Scientist: The target is a pseudomonadotal oligopeptide/dipeptide ABC transporter ATP-binding protein, possibly just one domain of it: MQLVFQDTLAALDRRMTVSALIAEPLAIYGIGDSASRKQRVAELLHGVGLGEDHGVLYPHQLSGGQRQRVVLARALAPKPSLLVCDEPVSALDLSVQAQIVNLLMDLQQELGLGLLFISHDLRVVRHVSDRIVVMYLGRVVEQGRADAIIDQPAHPYTQALVSAMPRLPGGFDHYVALPGEPPSPTDRPCGCPFHPRCPLARDVCRQSLPELLPLGTERQVACHLVRH

The starting design is a 92-residue minibinder: MSEENKLKIELNAEKKELVMSFGGVEKRYPFENGILSISFALVINDKIILVSFNSSDLEVIKAFLKSMKEVLKKYMPDVKVEVIISKEKEKQ

Computed backbone of the complex, before any changes:
């Protein structure tokens, strides 16, 4: 029997102790008895790098990273085969983000669980993924090794996504979003699907769909302006 | 091969490989030492979906793919997700 938990890293109920929060799924699903649940909670606290003394605390007594570890422990309590994380690190500073992502990857390997992260931050991709597939309006515009694409994006759409990432420590984020909204997939433009929003668009981009062509080893890009 | 917003995933248990097709572009993930390892990111309309999974257990792999299909339908409803699991090694 497989358990699947989808856990968005939402706020913890401030009226509950850490131990009660971690045990809550066990009570809801009727897993174990009082003694086995208490033992499970102790194991989970250790597994996420917390101690038994954290179990008596409330969420407001924890750091942001400690709260995320509690959320993970709660999600892991019923021994899921799949963990779905909706924006799991977006509220954390960069050093804590790396710690939580590393913890997730360690737990994935140790427990043999699947991870699905939903995010808008490409920095997470470097930690988790070997490869990226970038799609726009139902077409692959660029794909290849994660490090290559993040460091040197070739397609103008990918370049815009990477340029929106914050780069300076301590600076206020002032992302410049791509102009306009993506069109409906049923309202796809002629030629390159990105051309109406592309700052480099030329007549060929409006007239002809670029083929997905190799760029070096294990990389492909669908852009008329990319030299091969 | 204008496969609009389609993600096709095919697990071939006899060949010990998983094949993913993203809008007509295929990626093959052969099992290495009996272990299927998947690590990739999909960037679709400014959303990023990160997948990380490894297992040598065929039933766990099948269950993961079924669950992934359901999650992707929830979070990416404009992407058609098709999961095909080829026949197991047992002959019927």
């Amino acid at each position: 029997m497989q358990l699947v938990f989808q856990d968005t890293l939402a706020a913890l109920d401030r009226r509950m102790t850490v131990s009660a929060l971690i045990a809550e799924p066990l009570a809801i699903y009727g897993i174990g008895d009082s003694a086995s649940r208490k033992q499970r909670v102790a194991e989970l606290l250790h597994g996420v790098g917390l101690g038994e003394d954290h179990g008596v605390l409330y969420p407001h007594q924890l750091s942001g990273g400690q709260r995320q570890r509690v959320v993970l422990a709660r999600a892991l309590a019923p021994k899921p085969s799949l963990l779905v994380c909706d924006e799991p690190v977006s509220a954390l500073d960069l050093s804590v983000q790396a710690q939580i992502v590393n913890l997730l990857m360690d737990l994935q390997q140790e427990l043999g669980l699947g991870l699905l992260f939903i995010s808008h931050d490409l920095r997470v991709v470097r930690h988790v993924s070997d490869r990226i597939v970038v799609m726009y309006l139902g077409r692959v515009v660029e794909q290849g090794r994660a490090d290559a694409i993040i460091d040197q994006p070739a397609h103008p759409y990918t370049q815009a996504l990477v340029s929106a990432m914050p780069r300076l420590p301590g600076g206020f984020d002032h992302y410049v979003a791509l102009p306009g909204e993506p069109p409906s997939p049923t309202d796809r433009p002629c030629g390159c699907p990105f051309h109406p929003r592309c700052p480099l668009a030329r007549d060929v981009c409006r007239q002809s769909l670029p083929e997905l062509l190799p760029l070096g080893t294990e990389r492909q890009v669908a852009c008329h302006l990319v030299r091969h | 091969m204008s496969e609009e917003n389609k993600l096709k995933i095919e697990l071939n248990a006899e060949k010990k490989e998983l094949v993913m097709s993203f809008g007509g572009v295929e990626k093959r993930y052969p099992f290495e030492n009996g272990i299927l390892s998947i690590s990739f990111a999909l960037v679709i309309n400014d959303k990023i979906i990160l997948v990380s999974f490894n297992s040598s257990d065929l039933e766990v792999i099948k269950a993961f793919l079924k669950s992934m299909k359901e999650v992707l339908k929830k979070y990416m409803p404009d992407v058609k997700v098709e999961v095909i699991i080829s026949k197991e090694k047992e002959k019927q």

What does the site look like?

Colleague: Binder strand 4 pairs with the target's backbone at Arg131, Val133 and Met135, and strand 5 pairs at Leu115, Phe117 and Ser119. Binder helix 1 covers target Leu82, Val84, Leu116 and Ile118. All structures and binding effects here are computed predictions, not experimental findings.

Scientist: The first candidate is p.Glu4Ser, in a binder loop. How does it fare?

Colleague: It is predicted to be neutral. Glu4 forms a salt bridge with target Arg188, whereas the short serine only grazes target Gly138. That charge pair seems dispensable, and the starting design remains the running best.

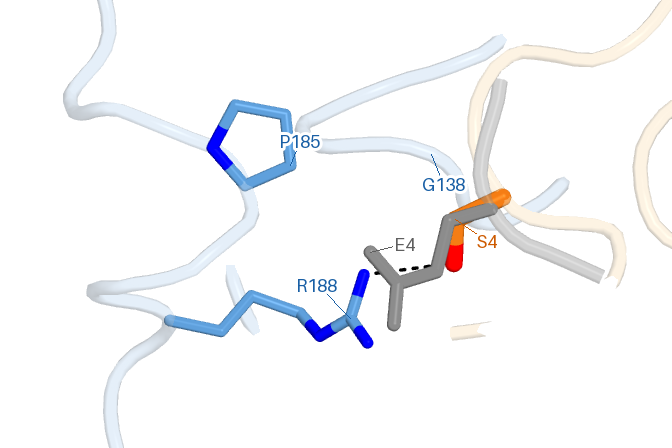
The p.Glu4Ser swap near target Gly138, Pro185 and Arg188, with the old side chain gray, the new one orange and target residues blue. Dashes in these pictures mark polar contacts in a single prediction; the description keeps to bonds found in a majority of the models.

Scientist: What about p.Leu42Lys + p.Tyr75Trp, in strand 4 and helix 1?

Colleague: The pair scores far below the running best. Originally Leu42 rests against target Val133, and Tyr75 against target Asp86 and Ile118. Afterwards the binder cannot be placed reliably. A charge beside valine or an oversized ring could be responsible, but the two effects cannot be separated.

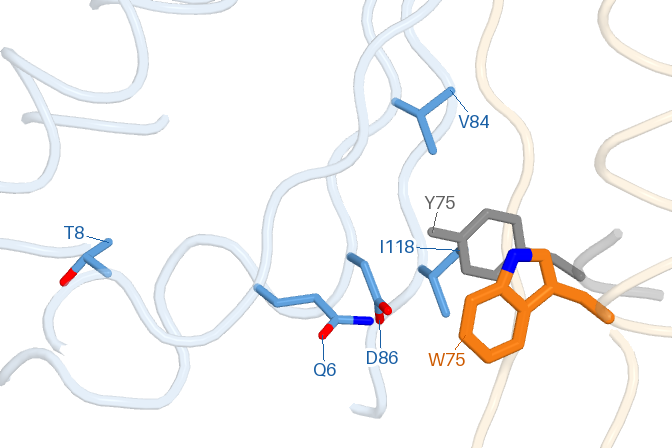
The p.Tyr75Trp swap with target Val84, Asp86 and Ile118.

Scientist: And p.Asp46Val, in the loop between strands 4 and 5?

Colleague: It is predicted to be strongly deleterious. Asp46 hydrogen-bonds to target Tyr157 through both backbone and side chain, while the valine version has no dependable docked structure. Valine lacks the polar group, and its branched shape may also suit this turn poorly.

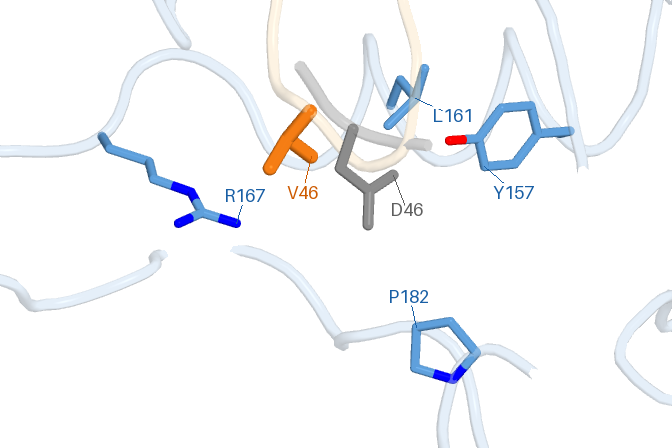
The p.Asp46Val swap with target Tyr157 and Leu161.

Scientist: What does p.Tyr75Leu do alone?

Colleague: It scores level with the running best and is not kept. Leucine gives up the contact with target Asp86 but still meets target Ile118, suggesting that nonpolar cover is enough here, even without a ring.

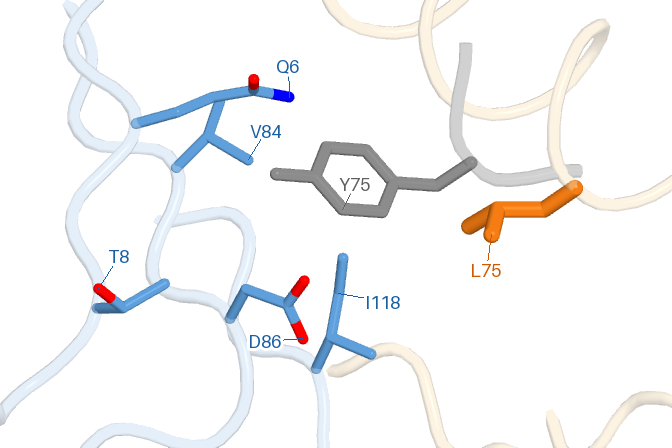
The p.Tyr75Leu swap with target Val84, Asp86 and Ile118.

Scientist: How about p.Ile48Arg, in strand 5?

Colleague: That is predicted to impair binding. Ile48 pairs its backbone with target Ser119 and nestles against the stretch from there to Leu122. With arginine, the binder's position becomes uncertain. A long, charged side chain probably fits this niche badly, despite target Asp121 nearby.

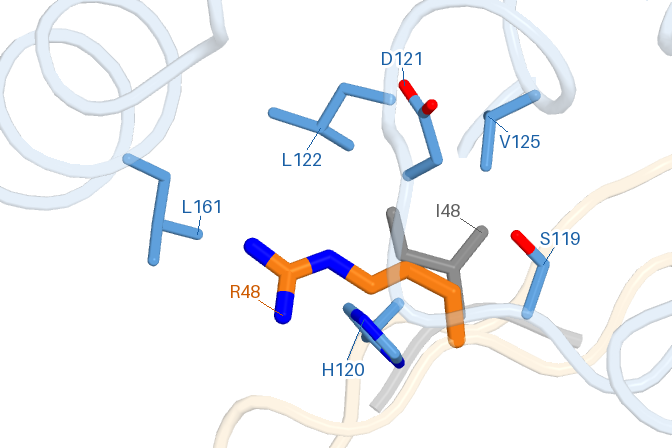
The p.Ile48Arg swap with target Ser119, His120, Asp121 and Leu122.

Scientist: And p.Val51Ile, along the same strand?

Colleague: The modelled interaction is essentially unchanged. Both side chains lie against target Leu116, and the extra carbon brings no evident advantage. We still have the starting design.

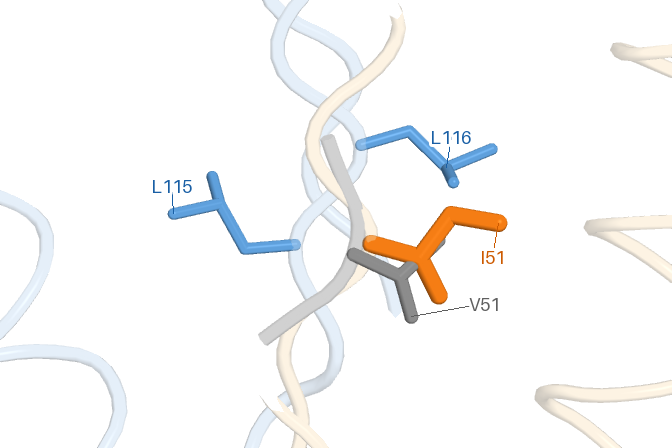
The p.Val51Ile swap with target Leu115 and Leu116.

Scientist: What happens with p.Lys27Leu, in strand 3?

Colleague: It is predicted to be beneficial and becomes the running best. Lys27 holds a positive charge close to target Arg131, which is also positive. Leucine only lightly touches target Arg131 and Val133, so relief from repulsion is the likelier explanation. Binder Leu42 also picks up a contact with target Met135.

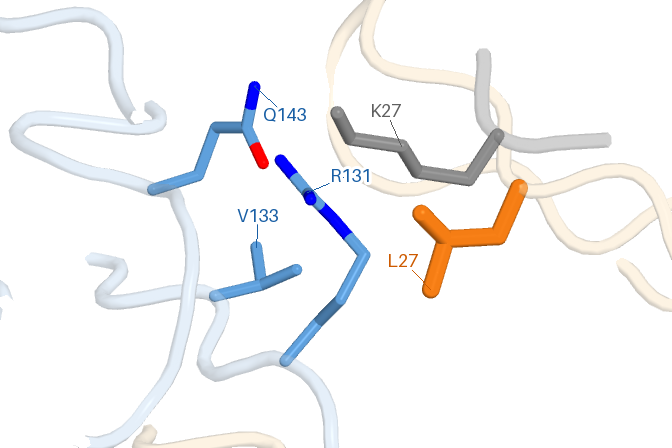
The p.Lys27Leu swap with target Arg131, Val133 and Gln143.

Scientist: On that background, what of p.Glu4Gln + p.Asn45Asp, both in loops?

Colleague: Together they are predicted to be neutral, so neither is carried forward. Position 4 stays at the fringe, near target Gly138. Asp45 hydrogen-bonds with target Met135, Leu137 and Tyr157, which asparagine merely skims, while binder Asn5 loses its bond to the Gly138 backbone. Extra hydrogen bonds do not guarantee a better prediction.

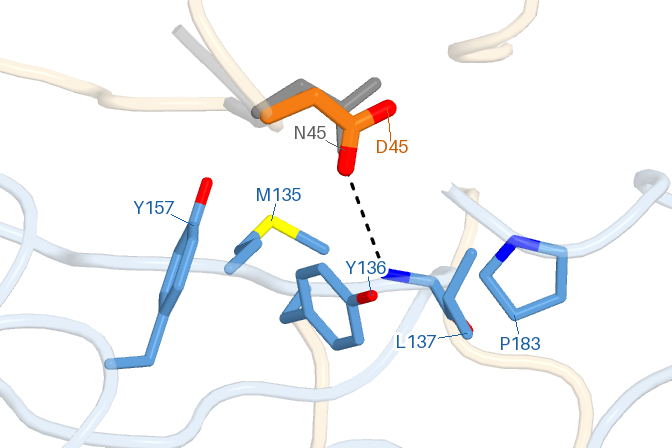
The p.Asn45Asp swap with target Met135, Leu137 and Tyr157.

Scientist: How does p.Gly23Gln fare, in the loop after strand 2?

Colleague: The modelled interaction gets stronger, making this the running best. Glycine hardly reaches target Met135 and Val140. Glutamine hydrogen-bonds to the backbone of target Gly138 and Val140 and lies along Arg139 and Val140. Its length and amide tip seem well suited to that exposed backbone. Binder Lys47 also gains a salt bridge with target Glu87.

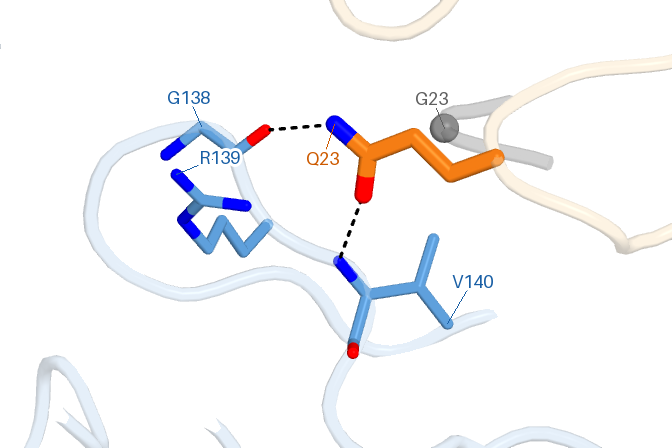
The p.Gly23Gln swap with target Gly138, Arg139 and Val140.

Scientist: What about p.Phe40Gln + p.Ile48Asn, in strands 4 and 5?

Colleague: This candidate is less likely to bind, by the model. Position 40 trades a backbone bond with target Ser129 for contact and a hydrogen bond with Arg131. Asn48 keeps the pairing with target Ser119 and adds a bond there, but loses isoleucine's contacts with His120, Asp121 and Leu122. Along with the arginine result, that suggests position 48 prefers a hydrophobic residue, though either swap could contribute.

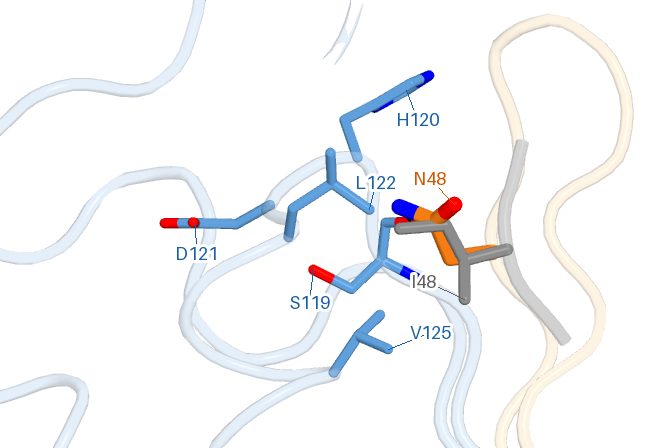
The p.Ile48Asn swap with target Ser119, His120, Asp121, Leu122 and Val125.

Scientist: And p.Gln23Trp?

Colleague: It scores below the running best, so glutamine stays. Tryptophan leans on target Met135 and gives up the hydrogen bonds to target Gly138 and Val140. Bulk apparently cannot replace a well-placed amide.

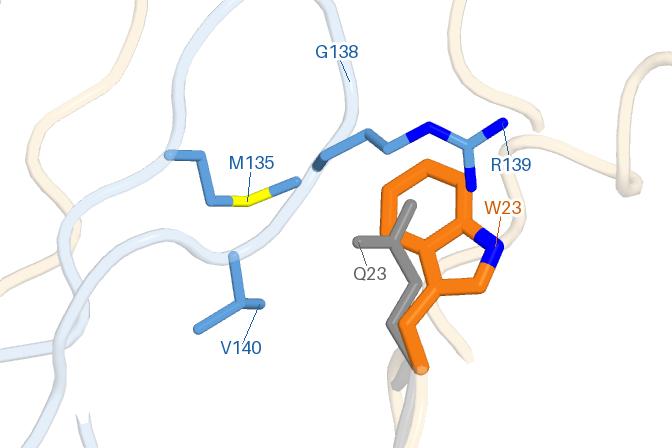
The p.Gln23Trp swap with target Met135, Gly138, Arg139 and Val140.

Scientist: What comes of p.Ser39Arg + p.Leu50Gln, in strands 4 and 5?

Colleague: The pair is predicted to improve binding, and both swaps join the running best. Ser39 bonds to the backbone of target Val128 and Asp130. Arginine keeps bonds to both, lies against Val128 and reaches the backbone of His127. Gln50 retains leucine's pairing with target Phe117 and its contacts with Phe117, Val125 and Val128, losing Val124 but adding a bond to the Val128 backbone. Binder Ser52 and Asn54 also engage target Gln108. Long side chains with polar tips plausibly suit this loop, but neither swap can be credited alone.

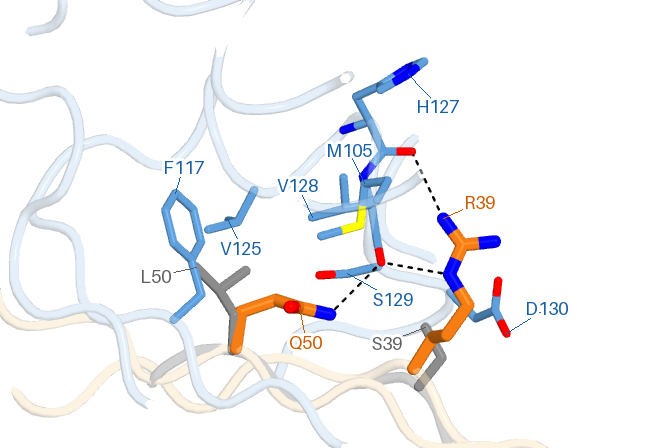
The p.Ser39Arg + p.Leu50Gln swaps with target Phe117, Val125, His127, Val128 and Asp130.

Scientist: How about p.Phe64Leu, in helix 1?

Colleague: It scores about the same and is left out. Phenylalanine sits against target Leu82 and Gly114, while leucine just brushes Leu82 and Leu116. The ring's closer contact seems optional, although small shifts elsewhere may compensate.

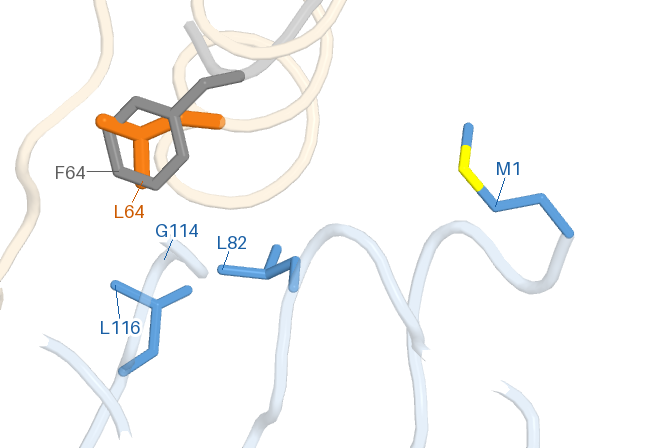
The p.Phe64Leu swap with target Leu82, Gly114 and Leu116.

Scientist: And p.Asn5Tyr + p.Phe40Gln, in a loop and strand 4?

Colleague: The modelled interaction gets weaker. Tyr5 reaches target Arg188, where asparagine only skirts Gly138. Position 40 makes marginal contact with target Ser129 and Arg131 either way. Elsewhere, binder Gln23, Val25 and Leu27 lose packing against target Val140, Gln143 and Arg131, respectively. The swapped residues' own contacts do not explain the drop. Gln40 appears in both this and the earlier losing pair, which makes it suspect, but it is never isolated.

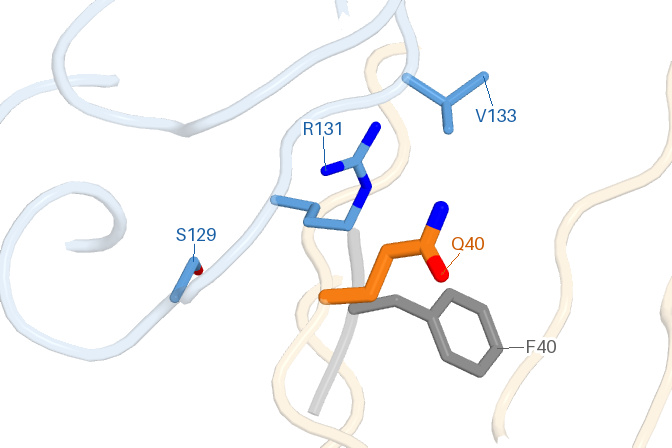
The p.Phe40Gln swap with target Ser129, Arg131 and Val133.

Scientist: What about p.Asp46Gly + p.Ser67Thr, in the loop after strand 4 and in helix 1?

Colleague: They are predicted to be neutral and are not kept. In the running best, Asp46 lies against target His120, whereas glycine bonds to target Tyr157 through its backbone. Thr67 contacts target Phe5 and Leu82, the latter only faintly touched by serine. Since aspartate can go here, valine's problem may be its shape, although the background differs and threonine could mask a cost.

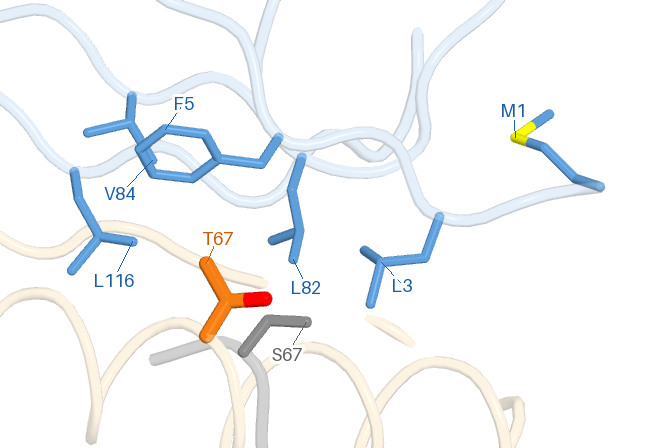
The p.Ser67Thr swap with target Phe5, Leu82 and Val84.

Scientist: Which design is best overall?

Colleague: The one carrying p.Gly23Gln + p.Lys27Leu + p.Ser39Arg + p.Leu50Gln. It scores far above the start, with a confidently predicted interface.

Its sequence is: MSEENKLKIELNAEKKELVMSFQGVELRYPFENGILSIRFALVINDKIIQVSFNSSDLEVIKAFLKSMKEVLKKYMPDVKVEVIISKEKEKQ

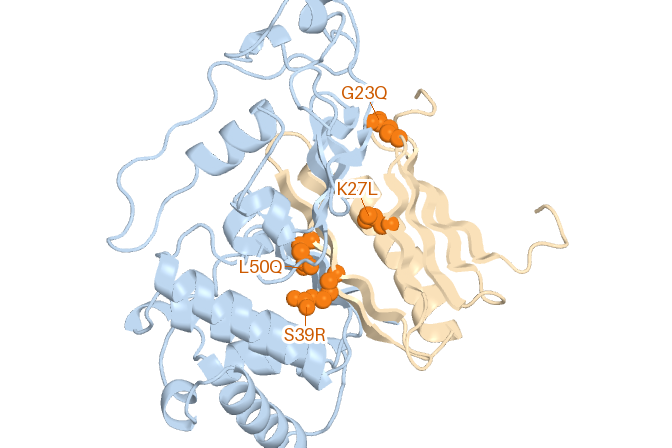
The final complex, with the target pale blue, the binder pale orange and side chains that differ from the start as orange spheres.

Scientist: So what does this target want from a binder?

Colleague: The predictions favor a core of paired strands, with binder Ala41 and Val43 bonded to target Arg131, Val133 and Met135, and binder positions 48, 50 and 52 bonded to target Ser119, Phe117 and Leu115. Around it they favor hydrophobic isoleucine at 48 and nonpolar cover from 51, 64 and 75, where some variation is tolerated. Position 27 does better uncharged beside target Arg131. Glutamine at 23 suits the target backbone at Gly138 and Val140, and Arg39 with Gln50 suits the loop around target Val128.

The predictions argue against tryptophan at 23, valine at 46 and arginine at 48. Gln40, Asn48, Tyr5, Lys42 and Trp75 also warrant caution, though each appears only in combination.